# Designing a minibinder for an IS200-like transposase domain

The target is a transposase IS200-like domain-containing protein from Spirochaetota.

Target sequence: MRHSRILSEGSWYHVFAKINRGECIFDNKEIKRLFLKVVLRAKTKARHPYKFEIANFCIMGNHIHFLIRPAKGESLSKIMQWILSVFAIHYNKIIQANGHVWHDRFKSVIINTIRQFILVYEYISNNPIKAGLCTLSSAYQYCGEYFISKDDFRIIEKDFKF

Starting binder sequence: MLEQIVRNPTAKQIRFLRKLLRSVAKKDPKVAEKILNLVDKIEKEGSVSKEEIEDMKKEMRKFIRNKDLSPELTDMARYFIKHIL

Backbone model:
Amino acid sequence: MRHSRILSEGSWYHVFAKINRGECIFDNKEIKRLFLKVVLRAKTKARHPYKFEIANFCIMGNHIHFLIRPAKGESLSKIMQWILSVFAIHYNKIIQANGHVWHDRFKSVIINTIRQFILVYEYISNNPIKAGLCTLSSAYQYCGEYFISKDDFRIIEKDFKF
Amino acid sequence: MLEQIVRNPTAKQIRFLRKLLRSVAKKDPKVAEKILNLVDKIEKEGSVSKEEIEDMKKEMRKFIRNKDLSPELTDMARYFIKHIL
């Protein structure tokens, strides 16, 4: 008998989104905090809260990574479009600008295996180290390893299932 | 135990495997690849033989003996043998 994935479960995705023109708007800590606030609001807003899990993430100077699973019935595209557009609206108000904040649509890759999940998880955790933002990812406040190290599971899902 | 974990892994188990694999790969990337190949086979075929599990345990014991591991990595490798394999 062959084992298959449970068809009723949502899938994990590696999501990547880059700021327009490679601008390092996230070098400003307040802009990183704004992004995290928008992510949390996607889960907690009064009307139509989105249901999704985040296993890992990082906010880099000019791009973001998520390892994310929408619940069954949710759309990855709707969730990401809401997060990116709400962030863009608030960011443009802060800097008194208009125009596109994000380079293009977010990119996503479905995660089909434990090998792929582990490699992507490690890749996301290593990004701040490779960029010289920290020597240990748990010391970088804007990534998943930090939140895990602080037992802070408002954004990171403590007991996700693969 | 590994077959059950591969079928329905918890967050804690995935985080452990990630940390183990990173540390093992630094010392011997071939051993890390063997662990991943075993996981891949279980995912694809649903199981592996008891012989394949025992071979992996032997490989991990050789790794512990032969590679001058930190105490942390030694503990992780022993946990993997005892509780996951």

Every structure here is generated by a model, and every effect on binding is predicted from those structures rather than measured.

## Helix 2 and its neighbouring helices

Trial 1. What happens when R18S puts a small serine in place of an arginine on the binder's helix 2?

Prediction: The modelled interaction gets stronger. Arg18 lies against target Ile118, Tyr121 and Glu122 and forms salt bridges with Glu122 and Glu145. Serine gives up the bridges, still touches Tyr121 and Glu122, and hydrogen-bonds to the Ile118 backbone. Binder Ile14 also gains contact with target Tyr121 and Phe160, suggesting that a small residue lets the helix settle more snugly. This variant becomes the incumbent, the best design so far and the basis for further replacements.

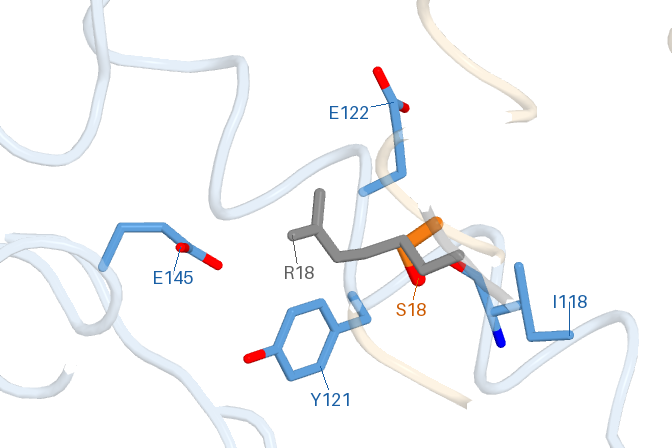
R18S beside target Ile118, Tyr121, Glu122 and Glu145, with the old side chain gray, the new one orange and target residues blue. Only one of the repeated predictions is pictured each time, with dashes for its possible hydrogen bonds; only those that persist from model to model count as bonds in the text.

Trial 2. Does shortening an acidic side chain on helix 3, with E43D, make a difference?

Prediction: Predicted affinity is about the same. Binder Glu43 touches target Thr113 and Ile114 and hydrogen-bonds to the Ile114 backbone. Aspartate keeps only the packing against Ile114, which binder Ile14 now touches too, perhaps in compensation. Glu43 stays.

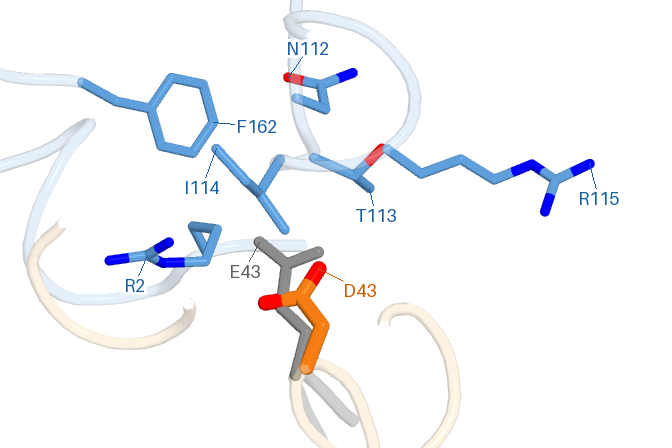
E43D with target residues including Thr113, Ile114 and Arg115.

Trial 3. How does R7K, exchanging one positive side chain for another on helix 1, fare?

Prediction: The modelled interaction is essentially unchanged. Neither residue holds a lasting contact with the target, so there appears to be little to gain or lose. The incumbent keeps Arg7.

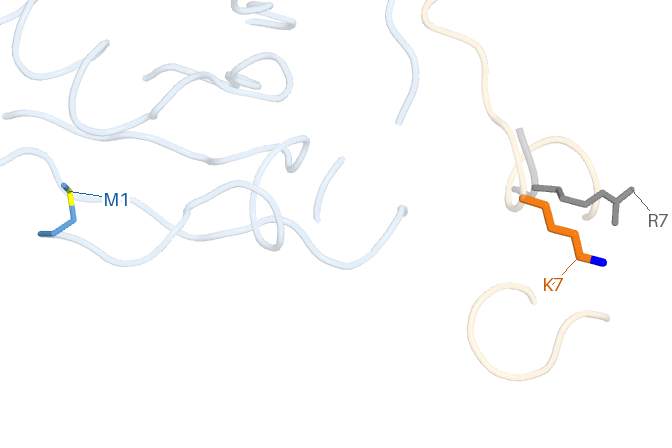
R7K shown with target Met1.

Trial 4. What does R15A do by trimming a helix 2 arginine to a methyl group?

Prediction: Predicted affinity is higher. Binder Arg15 touches target Tyr121 and Ile148 and hydrogen-bonds to Tyr121 and the backbones of Glu157 and Lys158. Alanine retains only the packing on Tyr121.

The nearby binder loop changes partners, however. Its Pro9 leaves target Ile114, settles against Phe160 and Phe162, and forms a backbone-to-backbone hydrogen bond with Phe160. Removing the long arginine may let the two loops meet, outweighing the lost bonds. R15A joins R18S in the incumbent.

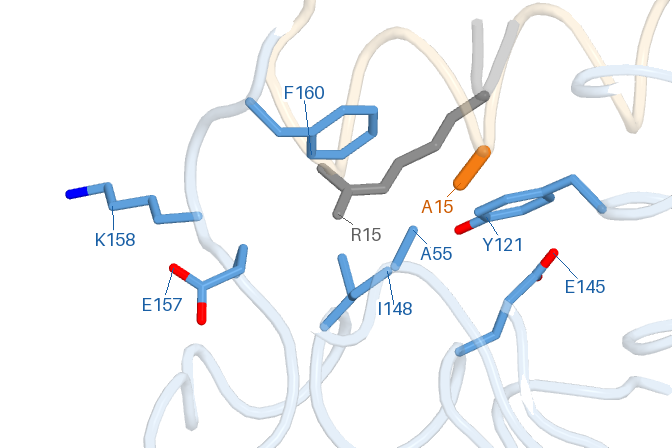
R15A among target residues including Tyr121, Ile148, Glu157, Lys158 and Phe160.

Trial 5. Further along helix 2, what comes of R22V?

Prediction: There is little change in predicted affinity. Binder Arg22 makes a salt bridge with target Glu122 and a hydrogen bond with Asn126. Valine simply rests against Glu122, while binder Leu21 gains contact with target Ile118. Polar bonds compete with water, which may explain why these seem dispensable. Arg22 stays.

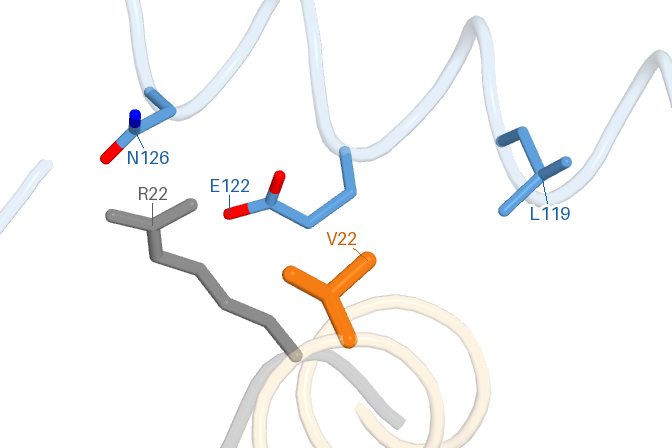
R22V beside target Leu119, Glu122 and Asn126.

## Helix 3 and the region around the binder's loop

Trial 6. What if R7K on helix 1 is combined with L36V and N37Q on helix 3?

Prediction: The modelled interaction gets weaker. Lys7, like Arg7, only grazes target Phe160, Lys161 and Phe162. Binder Val36 still touches target Arg115, but Gln37 lacks the hydrogen bond that Asn37 makes to it in the incumbent. Since R7K was neutral earlier, a poorer fit around Arg115 is a plausible cause, though neither helix 3 replacement is tested alone. The set is dropped.

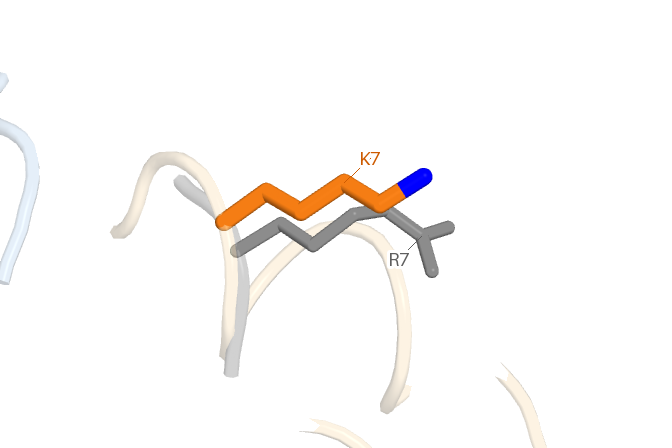
R7K, with no target residue near enough to be drawn.

Trial 7. Does adding a hydroxyl at the start of helix 2, through A11S, matter?

Prediction: Predicted affinity holds level. Binder Ala11 touches target Ile148 and Lys158 and shares a backbone hydrogen bond with Lys158. Serine keeps that bond and the Ile148 contact and adds a hydrogen bond to the Glu157 backbone. The addition may only repay the cost of taking the hydroxyl out of water. Ala11 remains.

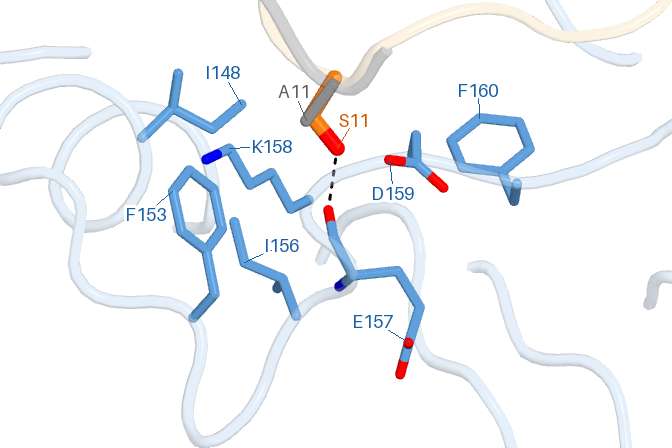
A11S with target residues including Ile148, Glu157 and Lys158.

Trial 8. How do T10I in the loop, R22K on helix 2 and D40P on helix 3 act together?

Prediction: Predicted affinity is much lower. Binder Thr10 only brushes the target, whereas Ile10 lies against target Asp159 and Phe160 and bonds to Asp159 through its backbone. Lys22 keeps the hydrogen bond to target Asn126 but loses the Glu122 salt bridge. Pro40 touches target Ile114 in place of Asp40's salt bridge with Arg115, and binder Pro9 loses its hold on Phe160.

Proline lacks the amide hydrogen that a helix uses for bonding, so D40P is a reasonable suspect, but the trial cannot separate the replacements. None is kept.

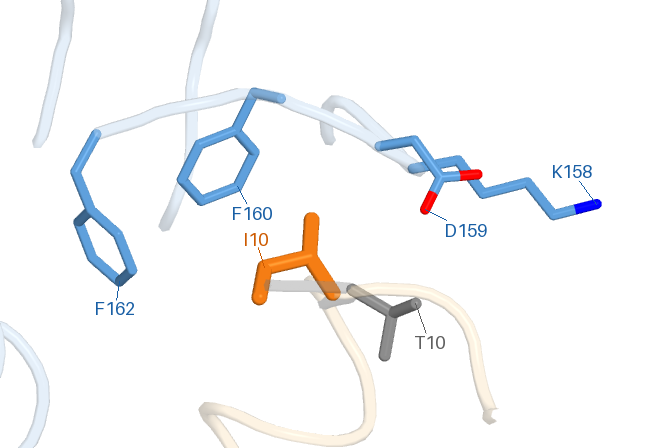
T10I beside target Lys158, Asp159, Phe160 and Phe162.

Trial 9. What does T10H do on its own at that loop position?

Prediction: The modelled interaction is about as strong as before. Histidine turns threonine's glancing contact into packing and a hydrogen bond with target Asp159, while binder Ile14 loses touch with target Phe160. The gain and loss may cancel, and Thr10 stays.

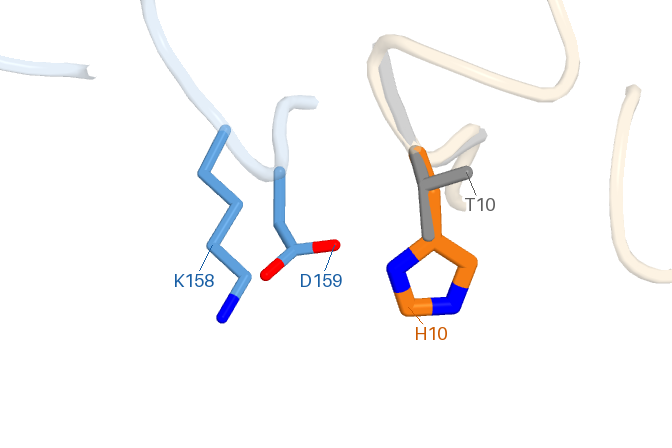
T10H next to target Lys158 and Asp159.

## Helix 2 along the target's helix and aromatic patch

Trial 10. What follows when I14V removes one carbon from a hydrophobic side chain on helix 2?

Prediction: Predicted affinity hardly moves. Binder Ile14 sits among the aromatic rings of target Phe117, Tyr121, Phe160 and Phe162. Valine no longer reaches Phe117 but touches the others, which is apparently enough. The incumbent retains Ile14.

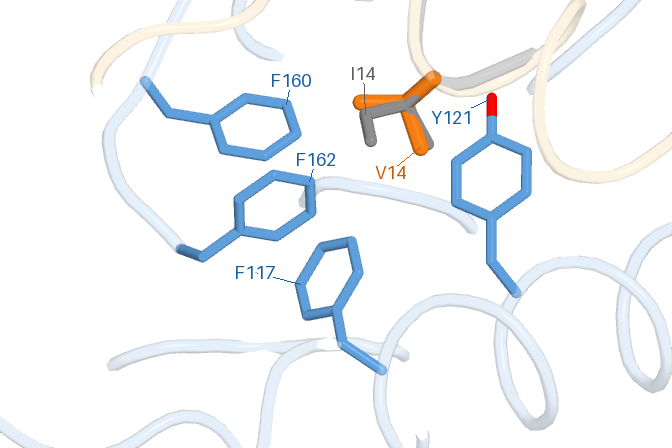
I14V among target Phe117, Tyr121, Phe160 and Phe162.

Trial 11. And what if I14D places an aspartate there?

Prediction: The modelled interaction gets far weaker. The variant cannot be placed reliably on the target, so its contacts are unknown. Aspartate would have to shed water to bury its charge among the rings that surround Ile14. Together with the tolerance for valine, this suggests that nonpolar character matters more here than exact size. Ile14 stays.

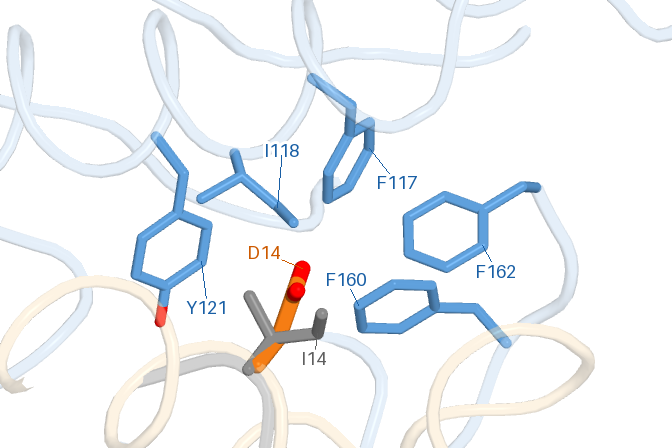
I14D overlaid on the incumbent's pose, with target Phe117, Ile118, Tyr121, Phe160 and Phe162.

Trial 12. What is the joint effect of R7K on helix 1, P9G in the loop and S18A on helix 2?

Prediction: Predicted affinity is much the same. Binder position 7 still only skims the target. Gly9 loses proline's packing on target Phe160 and Phe162 but preserves the backbone bond to Phe160. Ala18 touches target Tyr121 and Glu122 as serine does, and binder Leu17 gains contact with target Ile118. Unless opposing effects cancel, neither the proline ring nor the serine hydroxyl seems essential. The incumbent stands.

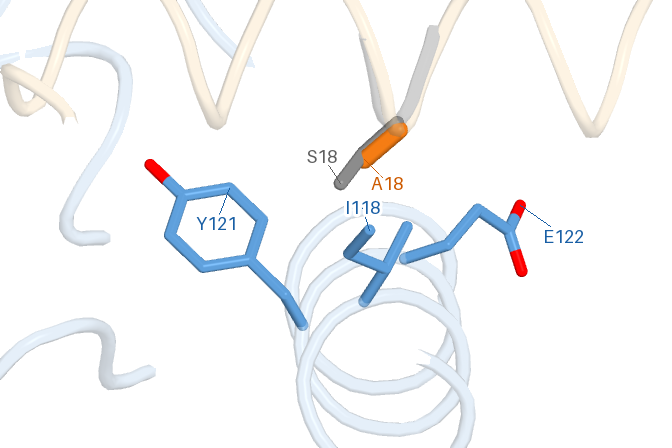
S18A facing target Ile118, Tyr121 and Glu122.

Trial 13. How does the design respond to K12A, L21V and R22Q, all on helix 2?

Prediction: The result is a stronger modelled interaction. Ala12 gives up lysine's salt bridge with target Asp151 and most of its contact with Ile148. Val21 rests against target Ile118, which Leu21 scarcely reaches. Gln22 still touches target Glu122 but loses arginine's salt bridge to it and the hydrogen bond to Asn126.

Elsewhere, binder Arg7 gains a backbone bond with target Phe162, and binder Leu17 and Ser18 engage Ile118, while binder Val6 leaves target Ile114. Shorter side chains may seat the helix better, though no single replacement can take the credit. All three enter the incumbent.

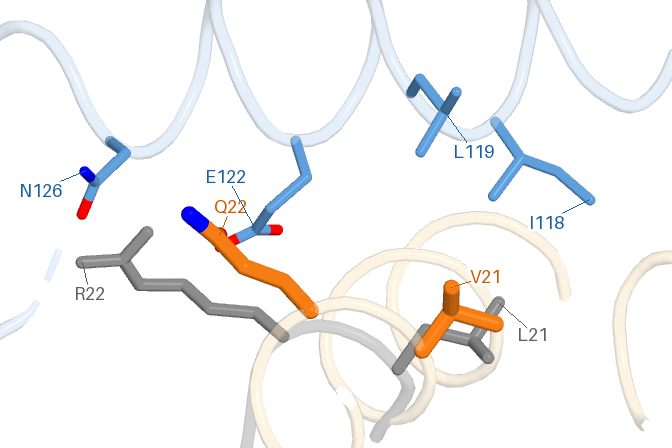
R22Q and L21V with target Ile118, Leu119, Glu122 and Asn126.

Trial 14. Does an aromatic ring on helix 2, introduced by L17F, change anything?

Prediction: The modelled interaction holds steady. Both side chains lie against target Ile118. Binder Ala15 gains contact with target Glu145, while binder Ile14 loses target Phe162, so the ring seems merely to redistribute the packing. Leu17 is retained.

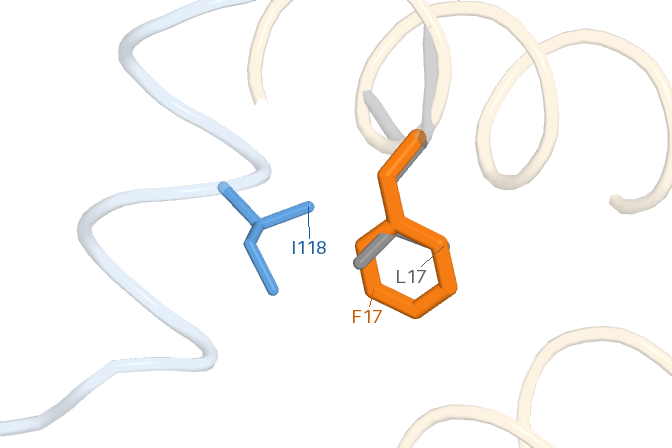
L17F beside target Ile118.

Trial 15. What about Q22Y, which puts a tyrosine further along the same helix?

Prediction: Predicted affinity stays about level. Like glutamine, tyrosine touches target Glu122, and it adds a hydrogen bond to Asn126. Binder Lys19 gains a salt bridge with Glu122 as binder Ser18 loses contact with it. The added polar bonds bring no evident benefit, and Gln22 stays.

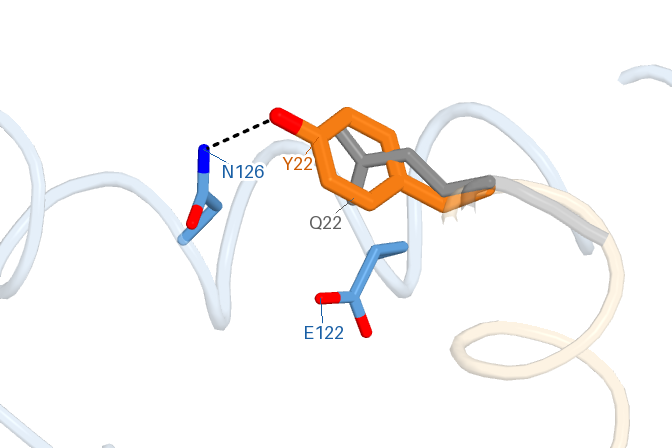
Q22Y alongside target Glu122 and Asn126.

## The whole interface

The best design carries K12A, R15A, R18S, L21V and R22Q, and its predicted affinity is much higher than that of the starting binder.

Final binder sequence: MLEQIVRNPTAAQIAFLSKLVQSVAKKDPKVAEKILNLVDKIEKEGSVSKEEIEDMKKEMRKFIRNKDLSPELTDMARYFIKHIL

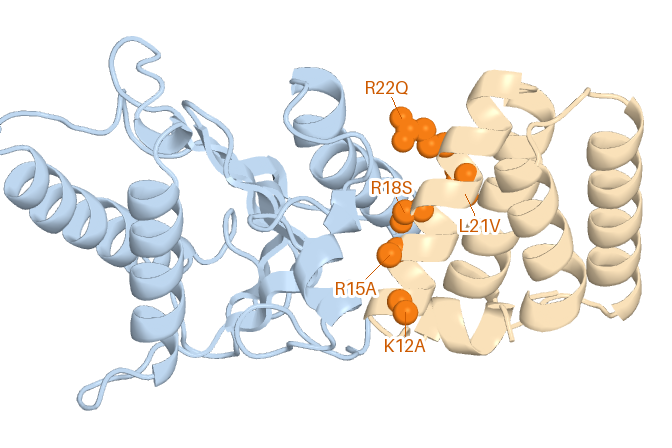
The final complex, with the target pale blue, the binder pale orange and the side chains that differ from the start as orange spheres.

The predictions favor a hydrophobic residue at binder position 14, either isoleucine or valine, in the target's aromatic patch of Phe117, Tyr121, Phe160 and Phe162. They favor small side chains facing target Tyr121: alanine at position 15 and serine, or probably alanine, at 18. Nonpolar residues at 17 and 21 cover target Ile118, while position 22 accepts varied chemistry.

On one flank, binder positions 7, 9 and 11 bond to the backbone of target Phe162, Phe160 and Lys158 through their own backbones, and appear to allow some freedom in side chain. On the other, the favored design surrounds target Arg115 with binder Glu33, Leu36, Asn37 and Asp40, combining negative charge, packing and hydrogen bonding.

The predictions argue against aspartate at 14 and arginine at 15 or 18. Less certainly, since those replacements come in groups, they also argue against proline at 40 and against disturbing 36 and 37. On this surface, close fit appears to do more for predicted affinity than additional side-chain salt bridges or hydrogen bonds along helix 2.